The surface covered by this nanobody lay along two helical stretches and an N-terminal loop of the Hpt domain protein from Oleidesulfovibrio. All structures and binding effects described here came from computer models of the interface, not from experiments.

Target sequence: MATRPMELPVFAPDEAAQHLGLRREDVLYLAGMFLQDVKAWRETLETVAVQPDLLRAAAHRLKGEAANLGAQALRAAAFALESAILSGSCRVQTEELRLALLAELEAFAQEMHDGWQGKEAGVSKVTD

Starting nanobody sequence: EVQLVESGGGLVQAGGSLRLSCVASGITSPYGRMAWYRQPPGNERDWVATIIGDYTDYADSVKGRFTVSRDNAKNTLYLQMNSLEPEDTATYYCWDRRNKIWGQGTLVTVSS

The two are predicted to dock like this:
């Protein structure tokens, strides 16, 4: 039914809420809590960059967390990295995908910061 | 300078096949997220397929008929389109996430 390009949005709270059987507000709350973990995730992805087994495990966990948040771009980037490592892809490919994952982590954080931190009298902005 | 140029469009009979190409120049991330979109006449641009490294995903309307792939040695993204239907008629665009740029598009017309 959609007539717009909607490829892998940074944040899709309504779709996540429907999938999880939660209210939209519950997904927004979970996303806000995840925002507090973003710095730790960045540090993890940097620390394990040259350790394929640990990087795969981190990507796997982040994929699962992103799925629960409606962070579709982040989830896809995590999935792509995990898949590349499992397939024995070269270091150049896995490094490019790790950087792309970090970029999507930052894009999610920025979206949540703008929507979460920019609330006005009873109105919350969480899209875009 | 980063540029995307699509080619391979044309007129094809329903049930036929075409392969589209998108040559990327100036791109420094050959494994990054790229996508194909299409814009049917008089309509908005719709997502068709995405590739990130080896990960691929497709719109429901094209699953099983279209395959996205890339040749990193040639900096080229492909869209193999099989079992074409008249509703696949559109201008097809490639898109690069990192640079947030579009190509110029290539027209595909599927006749009945």
């Amino acid at each position: 039914m959609a007539t717009r390009p909607m490829e892998l949005p940074v944040f899709a709270p309504d779709e996540a809420a429907q999938h999880l059987g939660l209210r939209r507000e519950d997904v927004l709350y979970l996303a806000g809590m995840f925002l507090q973990d973003v710095k730790a995730w960045r540090e993890t992805l940097e620390t394990v960059a040259v350790q394929p087994d640990l990087l795969r495990a981190a990507a796997h966990r982040l994929k699962g967390e992103a799925a629960n948040l409606g962070a579709q771009a982040l989830r896809a980037a995590a999935f792509a990295l995990e898949s590349a490592i499992l397939s024995g892809s070269c270091r150049v490919q896995t490094e490019e995908l790790r950087l792309a994952l970090l970029a999507e982590l930052e894009a999610f954080a920025q979206e949540m910061h703008d929507g979460w931190q920019g609330k006005e009298a009873g109105v919350s902005k969480v899209t875009d | 300078e980063v540029q995307l140029v699509e080619s391979g469009g044309g007129l094809v009979q329903a049930g036929g096949s075409l392969r589209l190409s998108c040559v990327a120049s100036g791109i420094t991330s050959p494994y990054g997220r790229m996508a194909w979109y299409r814009q049917p006449p008089g309509n908005e641009r719709d997502w068709v397929a995405t590739i990130i490294g080896d990960y691929t995903d497709y719109a429901d309307s094209v699953k099983g008929r279209f395959t996205v792939s890339r040749d990193n040695a040639k900096n080229t993204l492909y869209l193999q389109m099989n079992s074409l239907e008249p509703e696949d008629t559109a201008t097809y665009y490639c898109w690069d996430r990192r640079n947030k740029i579009w190509g110029q598009g290539t027209l595909v017309t599927v006749s009945s």

Residues are numbered sequentially along each chain, without an antibody scheme. In the starting model, the binder's Arg33 in CDR1 formed salt bridges with the target's Glu7 and Glu104, while Tyr31 rested against target Val92, Gln93 and Glu96. In CDR2, Ile52 and Tyr55 covered the target's helix around Ala76 and Ala80. Each variant was built on the current lead, the best design up to that point, and compared with it.

## Variant 1: Y31E, R33L

As a variant of the starting design, Y31E with R33L was predicted to be a far weaker binder. No reliable binding arrangement emerged. Leucine could not reproduce Arg33's salt bridges, and Glu31 would have brought a negative charge near the target's Glu96. Either change could have been responsible.

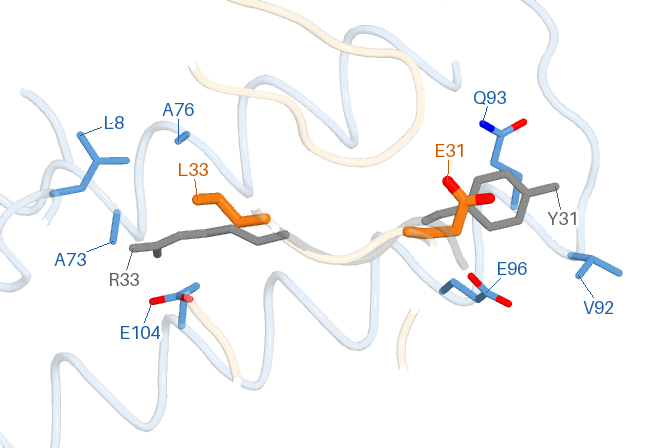
Y31E and R33L near target Glu96 and Glu104, with old side chains in gray, new ones in orange and target residues in blue. Only one of the repeated predictions is pictured each time, with dashes for its possible hydrogen bonds; the text follows the consensus of the predictions, so the two can differ.

## Variant 2: S29I, D54N, R97N

When S29I, D54N and R97N were introduced, predicted binding stayed about the same. Binder positions 29 and 54 had only grazed the target. Replacing Arg97 in CDR3 removed a salt bridge to target Glu104, and Arg33 lost contact with target Leu8, but the binder's Arg98 gained a bridge to target Glu96, perhaps compensating. The starting design remained the lead.

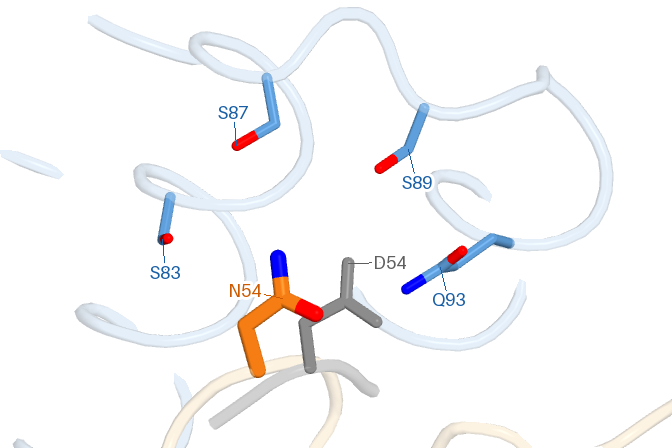
D54N beside target Ser83, Ser87, Ser89 and Gln93.

## Variant 3: Y31H, G53P, D54Y

The call for Y31H, G53P and D54Y was that predicted binding fell sharply. The model could not place this variant with confidence. Gly53 had made only slight contact with target Gln93 and Leu97, but proline restricts the backbone and may have distorted CDR2, especially beside a bulky new tyrosine.

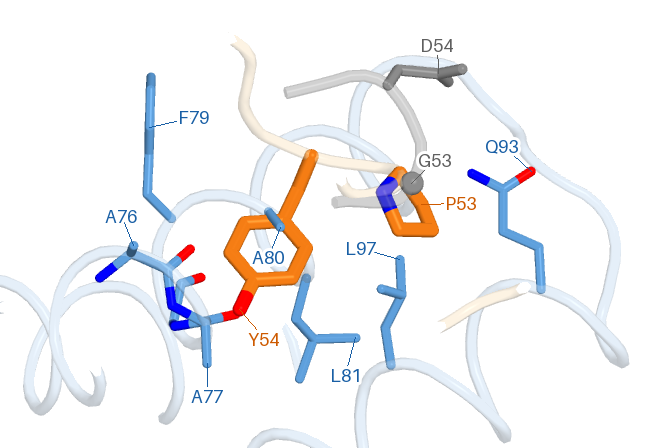
G53P and D54Y overlaid on the lead's pose, near target Ala80, Gln93 and Leu97.

## Variant 4: S29A, Y31F, I52F

The variant carrying S29A, Y31F and I52F was predicted to bind much more weakly. Phe31 kept the original ring and Phe52 offered more hydrophobic surface to target Ala76 and Ala80, yet no dependable pose resulted. The earlier contacts did not explain this outcome.

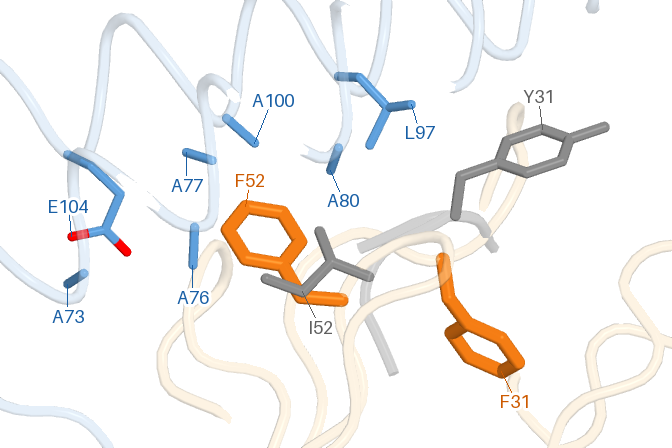
I52F and Y31F with target Ala76, Ala77, Ala80 and Leu97.

## Variant 5: Y31T, I52W, A59R

With Y31T, I52W and A59R in the binder, predicted binding improved. Where Ile52 had covered target Ala76 and Ala80, Trp52 also reached Leu8, Ala77 and Glu104. Alanines leave room on a helix face, which plausibly suited the broad indole ring. Thr31 lay against target Gln93 and Leu97 and hydrogen-bonded to Glu96, while Arg59 made a new contact with target Pro5.

Elsewhere, the binder's Asp54 gained a hydrogen bond to target Ser83, although Tyr37 lost its bond to target Glu7 and Arg97 its bridge to target Glu104. The replacements shared the credit, and all three entered the new lead.

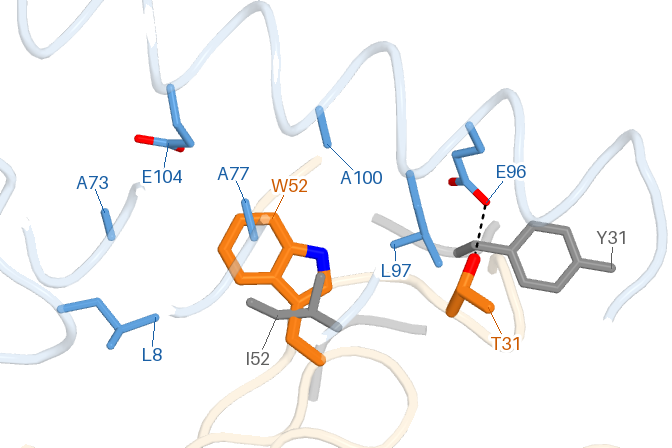
I52W and Y31T among target Leu8, Ala77, Glu96, Leu97 and Glu104.

## Variant 6: T31G, D54F, Y55R

For T31G, D54F and Y55R, predicted binding was sharply down. No convincing complex was modelled. Gly31 and Phe54 lacked the groups that had hydrogen-bonded to target Glu96 and Ser83. Arg55 also put a charge where tyrosine had covered the target's nonpolar Leu8, Ala76 and Phe79, a likely mismatch.

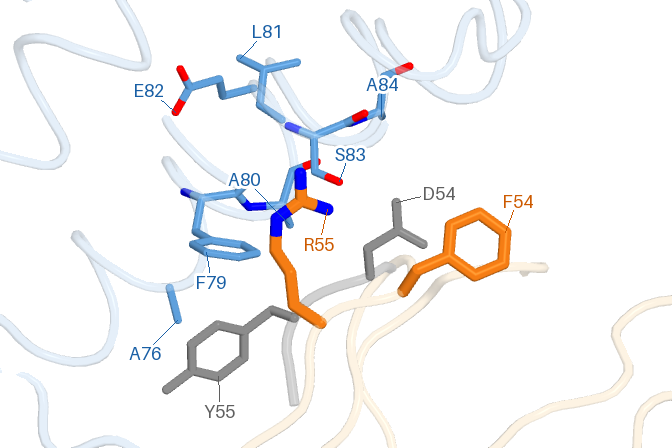
Y55R and D54F overlaid on the lead's pose, near target Ala76, Phe79 and Ser83.

## Variant 7: S29G, T31R, Y55E

Relative to the current lead, S29G with T31R and Y55E made a far weaker predicted binder. Its placement was uncertain. The binder's Ser29 and Thr31 had both hydrogen-bonded to target Glu96, and although arginine could in principle pair with that acid, Glu55 seemed ill suited to the hydrophobic patch at target Phe79.

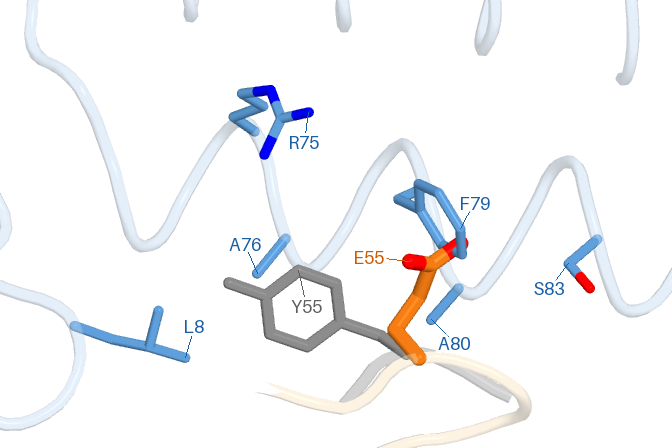
Y55E overlaid on the lead's pose, facing target Leu8, Ala76 and Phe79.

## Variant 8: T31I, R33P, W52M

Introducing T31I, R33P and W52M greatly weakened predicted binding. Pro33 touched target Ala100 but gave up the salt bridges to Glu7 and Glu104. Met52 kept the target's alanines without reaching Leu8 or Glu104, and Ile31 could not hydrogen-bond to target Glu96. New bonds from the binder's Tyr37 and Arg97 to the target's N-terminal loop apparently did not make up for these losses.

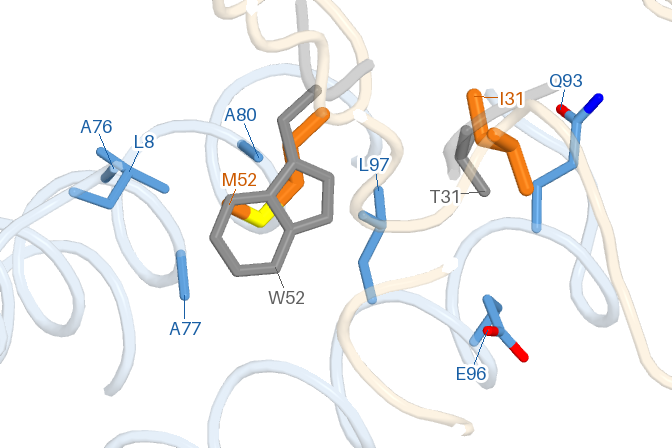
W52M and T31I with target Leu8, Ala76, Ala77, Ala80, Gln93 and Glu96.

## Variant 9: S29R, T31L, Y55F

The call for S29R, T31L and Y55F was that predicted binding went up. Phe55 covered target Leu8, Ala76 and Phe79 just as tyrosine had, suggesting that the hydroxyl was dispensable. Arg29 only brushed target Glu96 and Leu31 held no consistent contact, so both positions lost their hydrogen bonds. The binder's Arg98 gained a salt bridge to that same glutamate. These contacts did not clearly account for the gain, but all three replacements were carried forward.

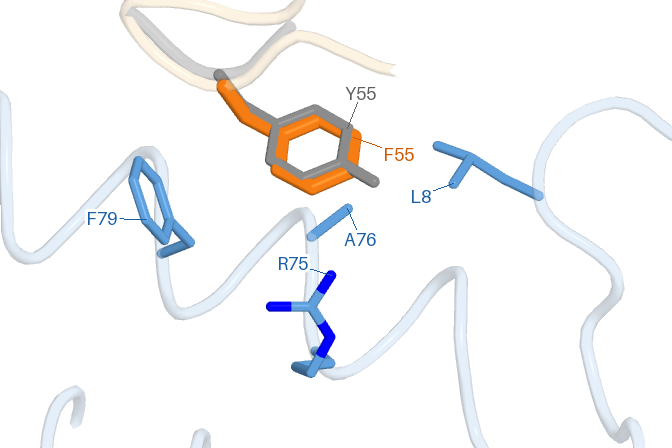
Y55F against target Leu8, Arg75, Ala76 and Phe79.

## Variant 10: R29N, R33G, R98Y

As a variant of this new lead, R29N with R33G and R98Y was expected to bind far less well. The model found no trustworthy pose. Three positive charges had been removed from a face that met target Glu7, Glu96 and Glu104, and glycine also left nothing where Arg33 had leaned on target Leu8.

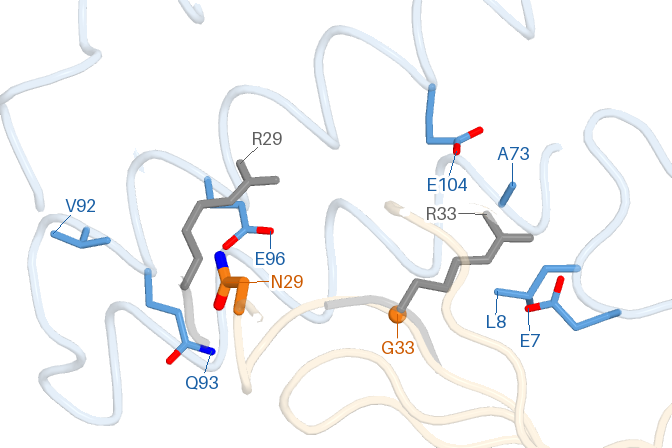
R29N and R33G overlaid on the lead's pose, near target Glu7, Leu8, Glu96 and Glu104.

## Variant 11: W52I, F55I

Once W52I and F55I were introduced, predicted binding dropped steeply. The complex could no longer be modelled reliably. The two rings had jointly covered the target from Leu8 across Ala76 to Phe79 and Ala80, and compact isoleucines probably could not span that surface. Ile52 had been workable in the starting design, but there it had an aromatic neighbour at position 55.

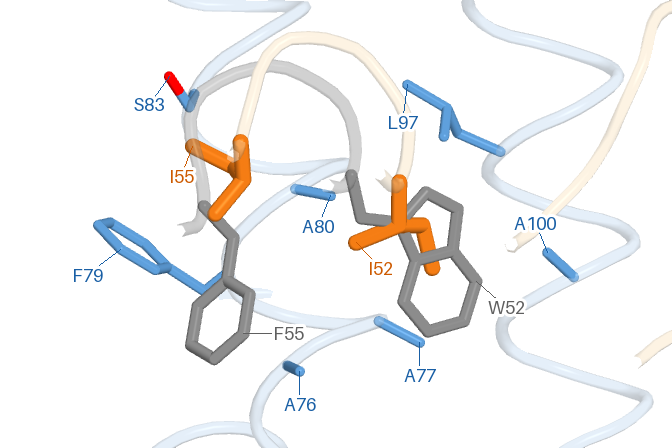
W52I and F55I with target Ala76, Ala77, Phe79 and Ala80.

## Variant 12: R29I, P30S, R98V

For R29I, P30S and R98V, the predicted change in binding was a large decline. No well-defined pose emerged. Val98 could not form a salt bridge with target Glu96. Ser30 replaced a proline that had rested on target Gln93 and may also have helped hold CDR1 in shape.

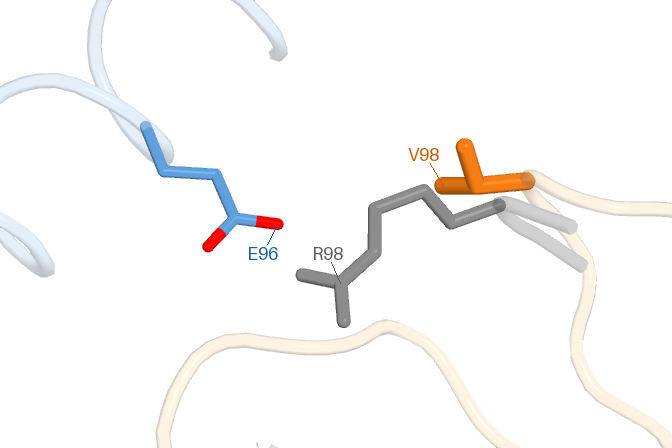
R98V overlaid on the lead's pose, beside target Glu96.

## Variant 13: R29E, A35E, D57G

The variant with R29E, A35E and D57G was a much weaker binder in the prediction. It lacked a credible pose, although the original residues had only skimmed target Glu96, Glu7 and Leu8, respectively. Both new glutamates would have sat near target glutamates, so charge repulsion was a plausible cause.

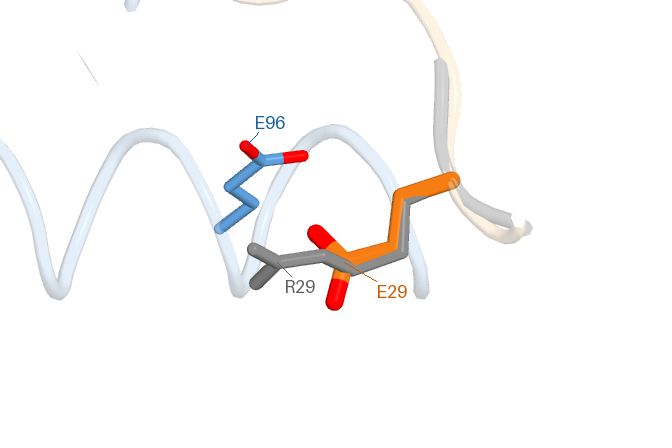
R29E overlaid on the lead's pose, beside target Glu96.

## Variant 14: P30R, F55L, D57W

When P30R, F55L and D57W went into the binder, predicted binding weakened greatly. Its position on the target was unresolved. Leu55 was still hydrophobic but offered no flat ring to target Phe79. Trp57 may have crowded target Leu8, and Arg30 replaced the proline that had met target Gln93.

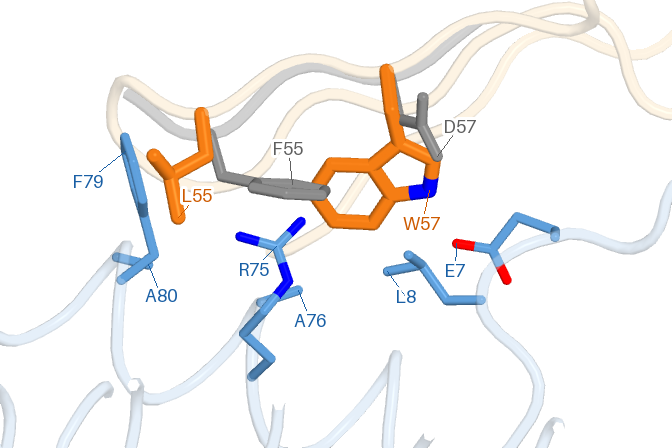
F55L and D57W overlaid on the lead's pose, near target Glu7, Leu8 and Phe79.

## Variant 15: R33Y, D54Y, R59K

The call for R33Y, D54Y and R59K was a steep fall in predicted binding. No secure pose was found. Lys59 kept its charge near target Pro5, so the tyrosines seemed likelier causes: one removed the bridges to target Glu7 and Glu104, and the other put a large ring where aspartate had bonded to target Ser83.

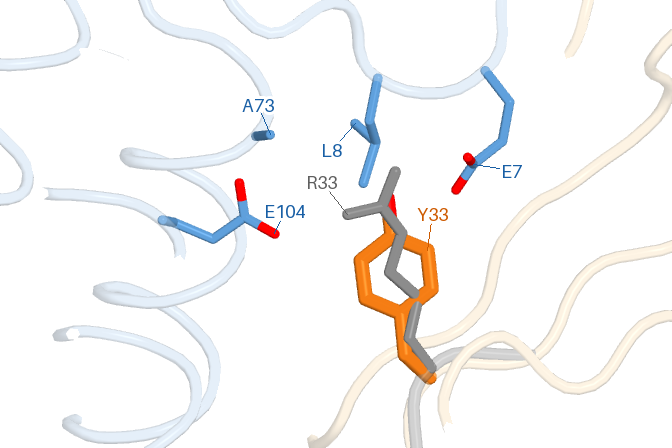
R33Y overlaid on the lead's pose, near target Glu7, Leu8 and Glu104.

## Variant 16: R33M, F55I, R98Y

Compared with the current lead, R33M with F55I and R98Y was predicted to be a far poorer binder. The model settled on no reliable arrangement. Methionine resembled arginine in its flexible chain but had no charge for the target's glutamates. The ring against target Phe79 and the bridge to target Glu96 were removed too, so the causes could not be separated.

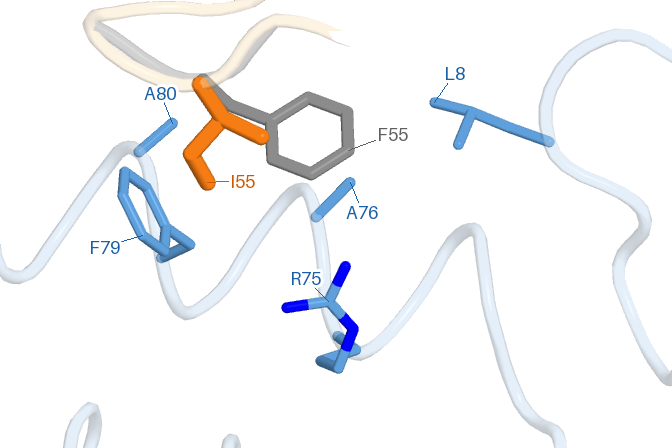
F55I overlaid on the lead's pose, facing target Leu8, Ala76 and Phe79.

## Variant 17: W52L, R59A, R98Q

With W52L, R59A and R98Q introduced, predicted binding weakened. Leu52 touched target Ala77, Ala80 and Leu97, but lost tryptophan's reach to Leu8, Ala76, Ala100 and Glu104. Ala59 still met target Pro5, while Gln98 gave up the bridge to target Glu96. The shrunken contact at position 52 was a likely contributor.

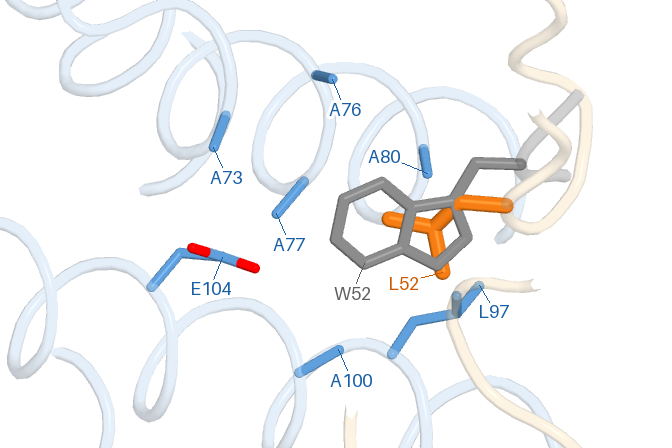
W52L among target Ala76, Ala77, Ala80, Leu97, Ala100 and Glu104.

## Variant 18: R29S, R98N

For R29S and R98N, predicted binding was up. Ser29 grazed target Glu96 as arginine had, and Asn98 made no lasting contact, so the salt bridge there had not been essential. Meanwhile, the binder's Leu31 settled against target Gln93 and Leu97, and its framework Glu44 met target Arg4. A small adjustment in fit may have outweighed the lost bridge. Both replacements were kept.

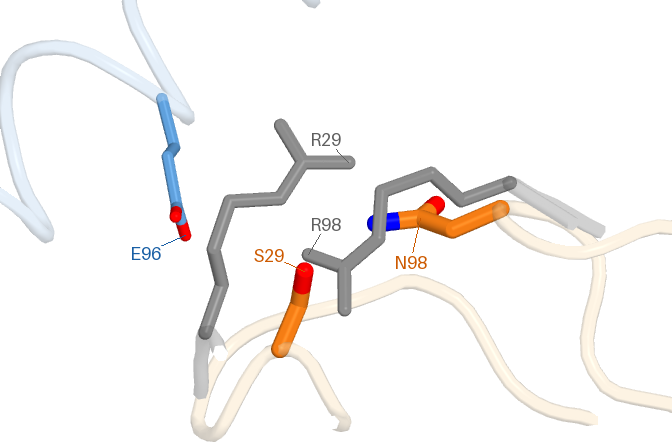
R29S and R98N near target Glu96.

## The resulting design and the target's preferences

Variant 18 was the best design overall, with a confidently modelled interface and far better predicted binding than the start. It carried Y31L, I52W, Y55F, A59R and R98N, with position 29 back to serine.

Final nanobody sequence: EVQLVESGGGLVQAGGSLRLSCVASGITSPLGRMAWYRQPPGNERDWVATIWGDFTDYRDSVKGRFTVSRDNAKNTLYLQMNSLEPEDTATYYCWDRNNKIWGQGTLVTVSS

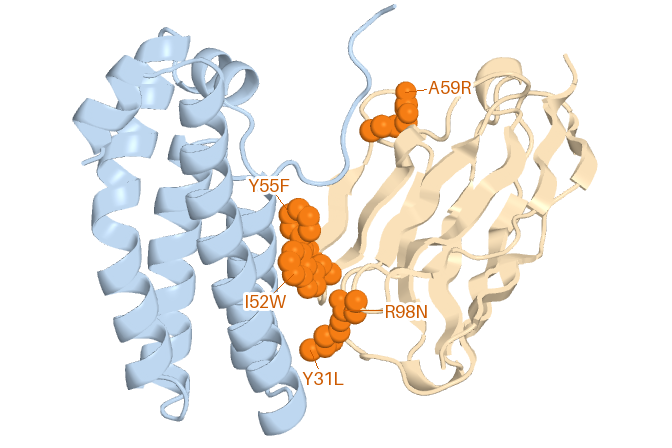
The final complex, with the target in pale blue, the binder in pale orange and side chains that differ from the start as orange spheres.

Because replacements were always tested in groups, the preferences of individual positions remained inferences. The predictions most consistently favored arginine at binder position 33, bridging target Glu7 and Glu104, and two aromatic residues in CDR2: tryptophan at 52 over target Leu8, Ala76, Ala77 and Ala80, and phenylalanine or tyrosine at 55 against target Leu8, Ala76 and Phe79.

Around this core, the favored design had leucine at 31 against target Gln93 and Leu97, and a small polar residue at 54 bonded to target Ser83. It held the target's N-terminal loop with Glu44 and Asp46 paired to Arg4, Trp47 and Arg59 against Pro5, and Thr50 hydrogen-bonded to Glu7. Salt bridges from CDR3 appeared optional.

The predictions disfavored variants that removed Arg33 or Pro30, put an aliphatic or charged residue at 55, placed a bulky ring at 54, or added acidic side chains facing the target's glutamates.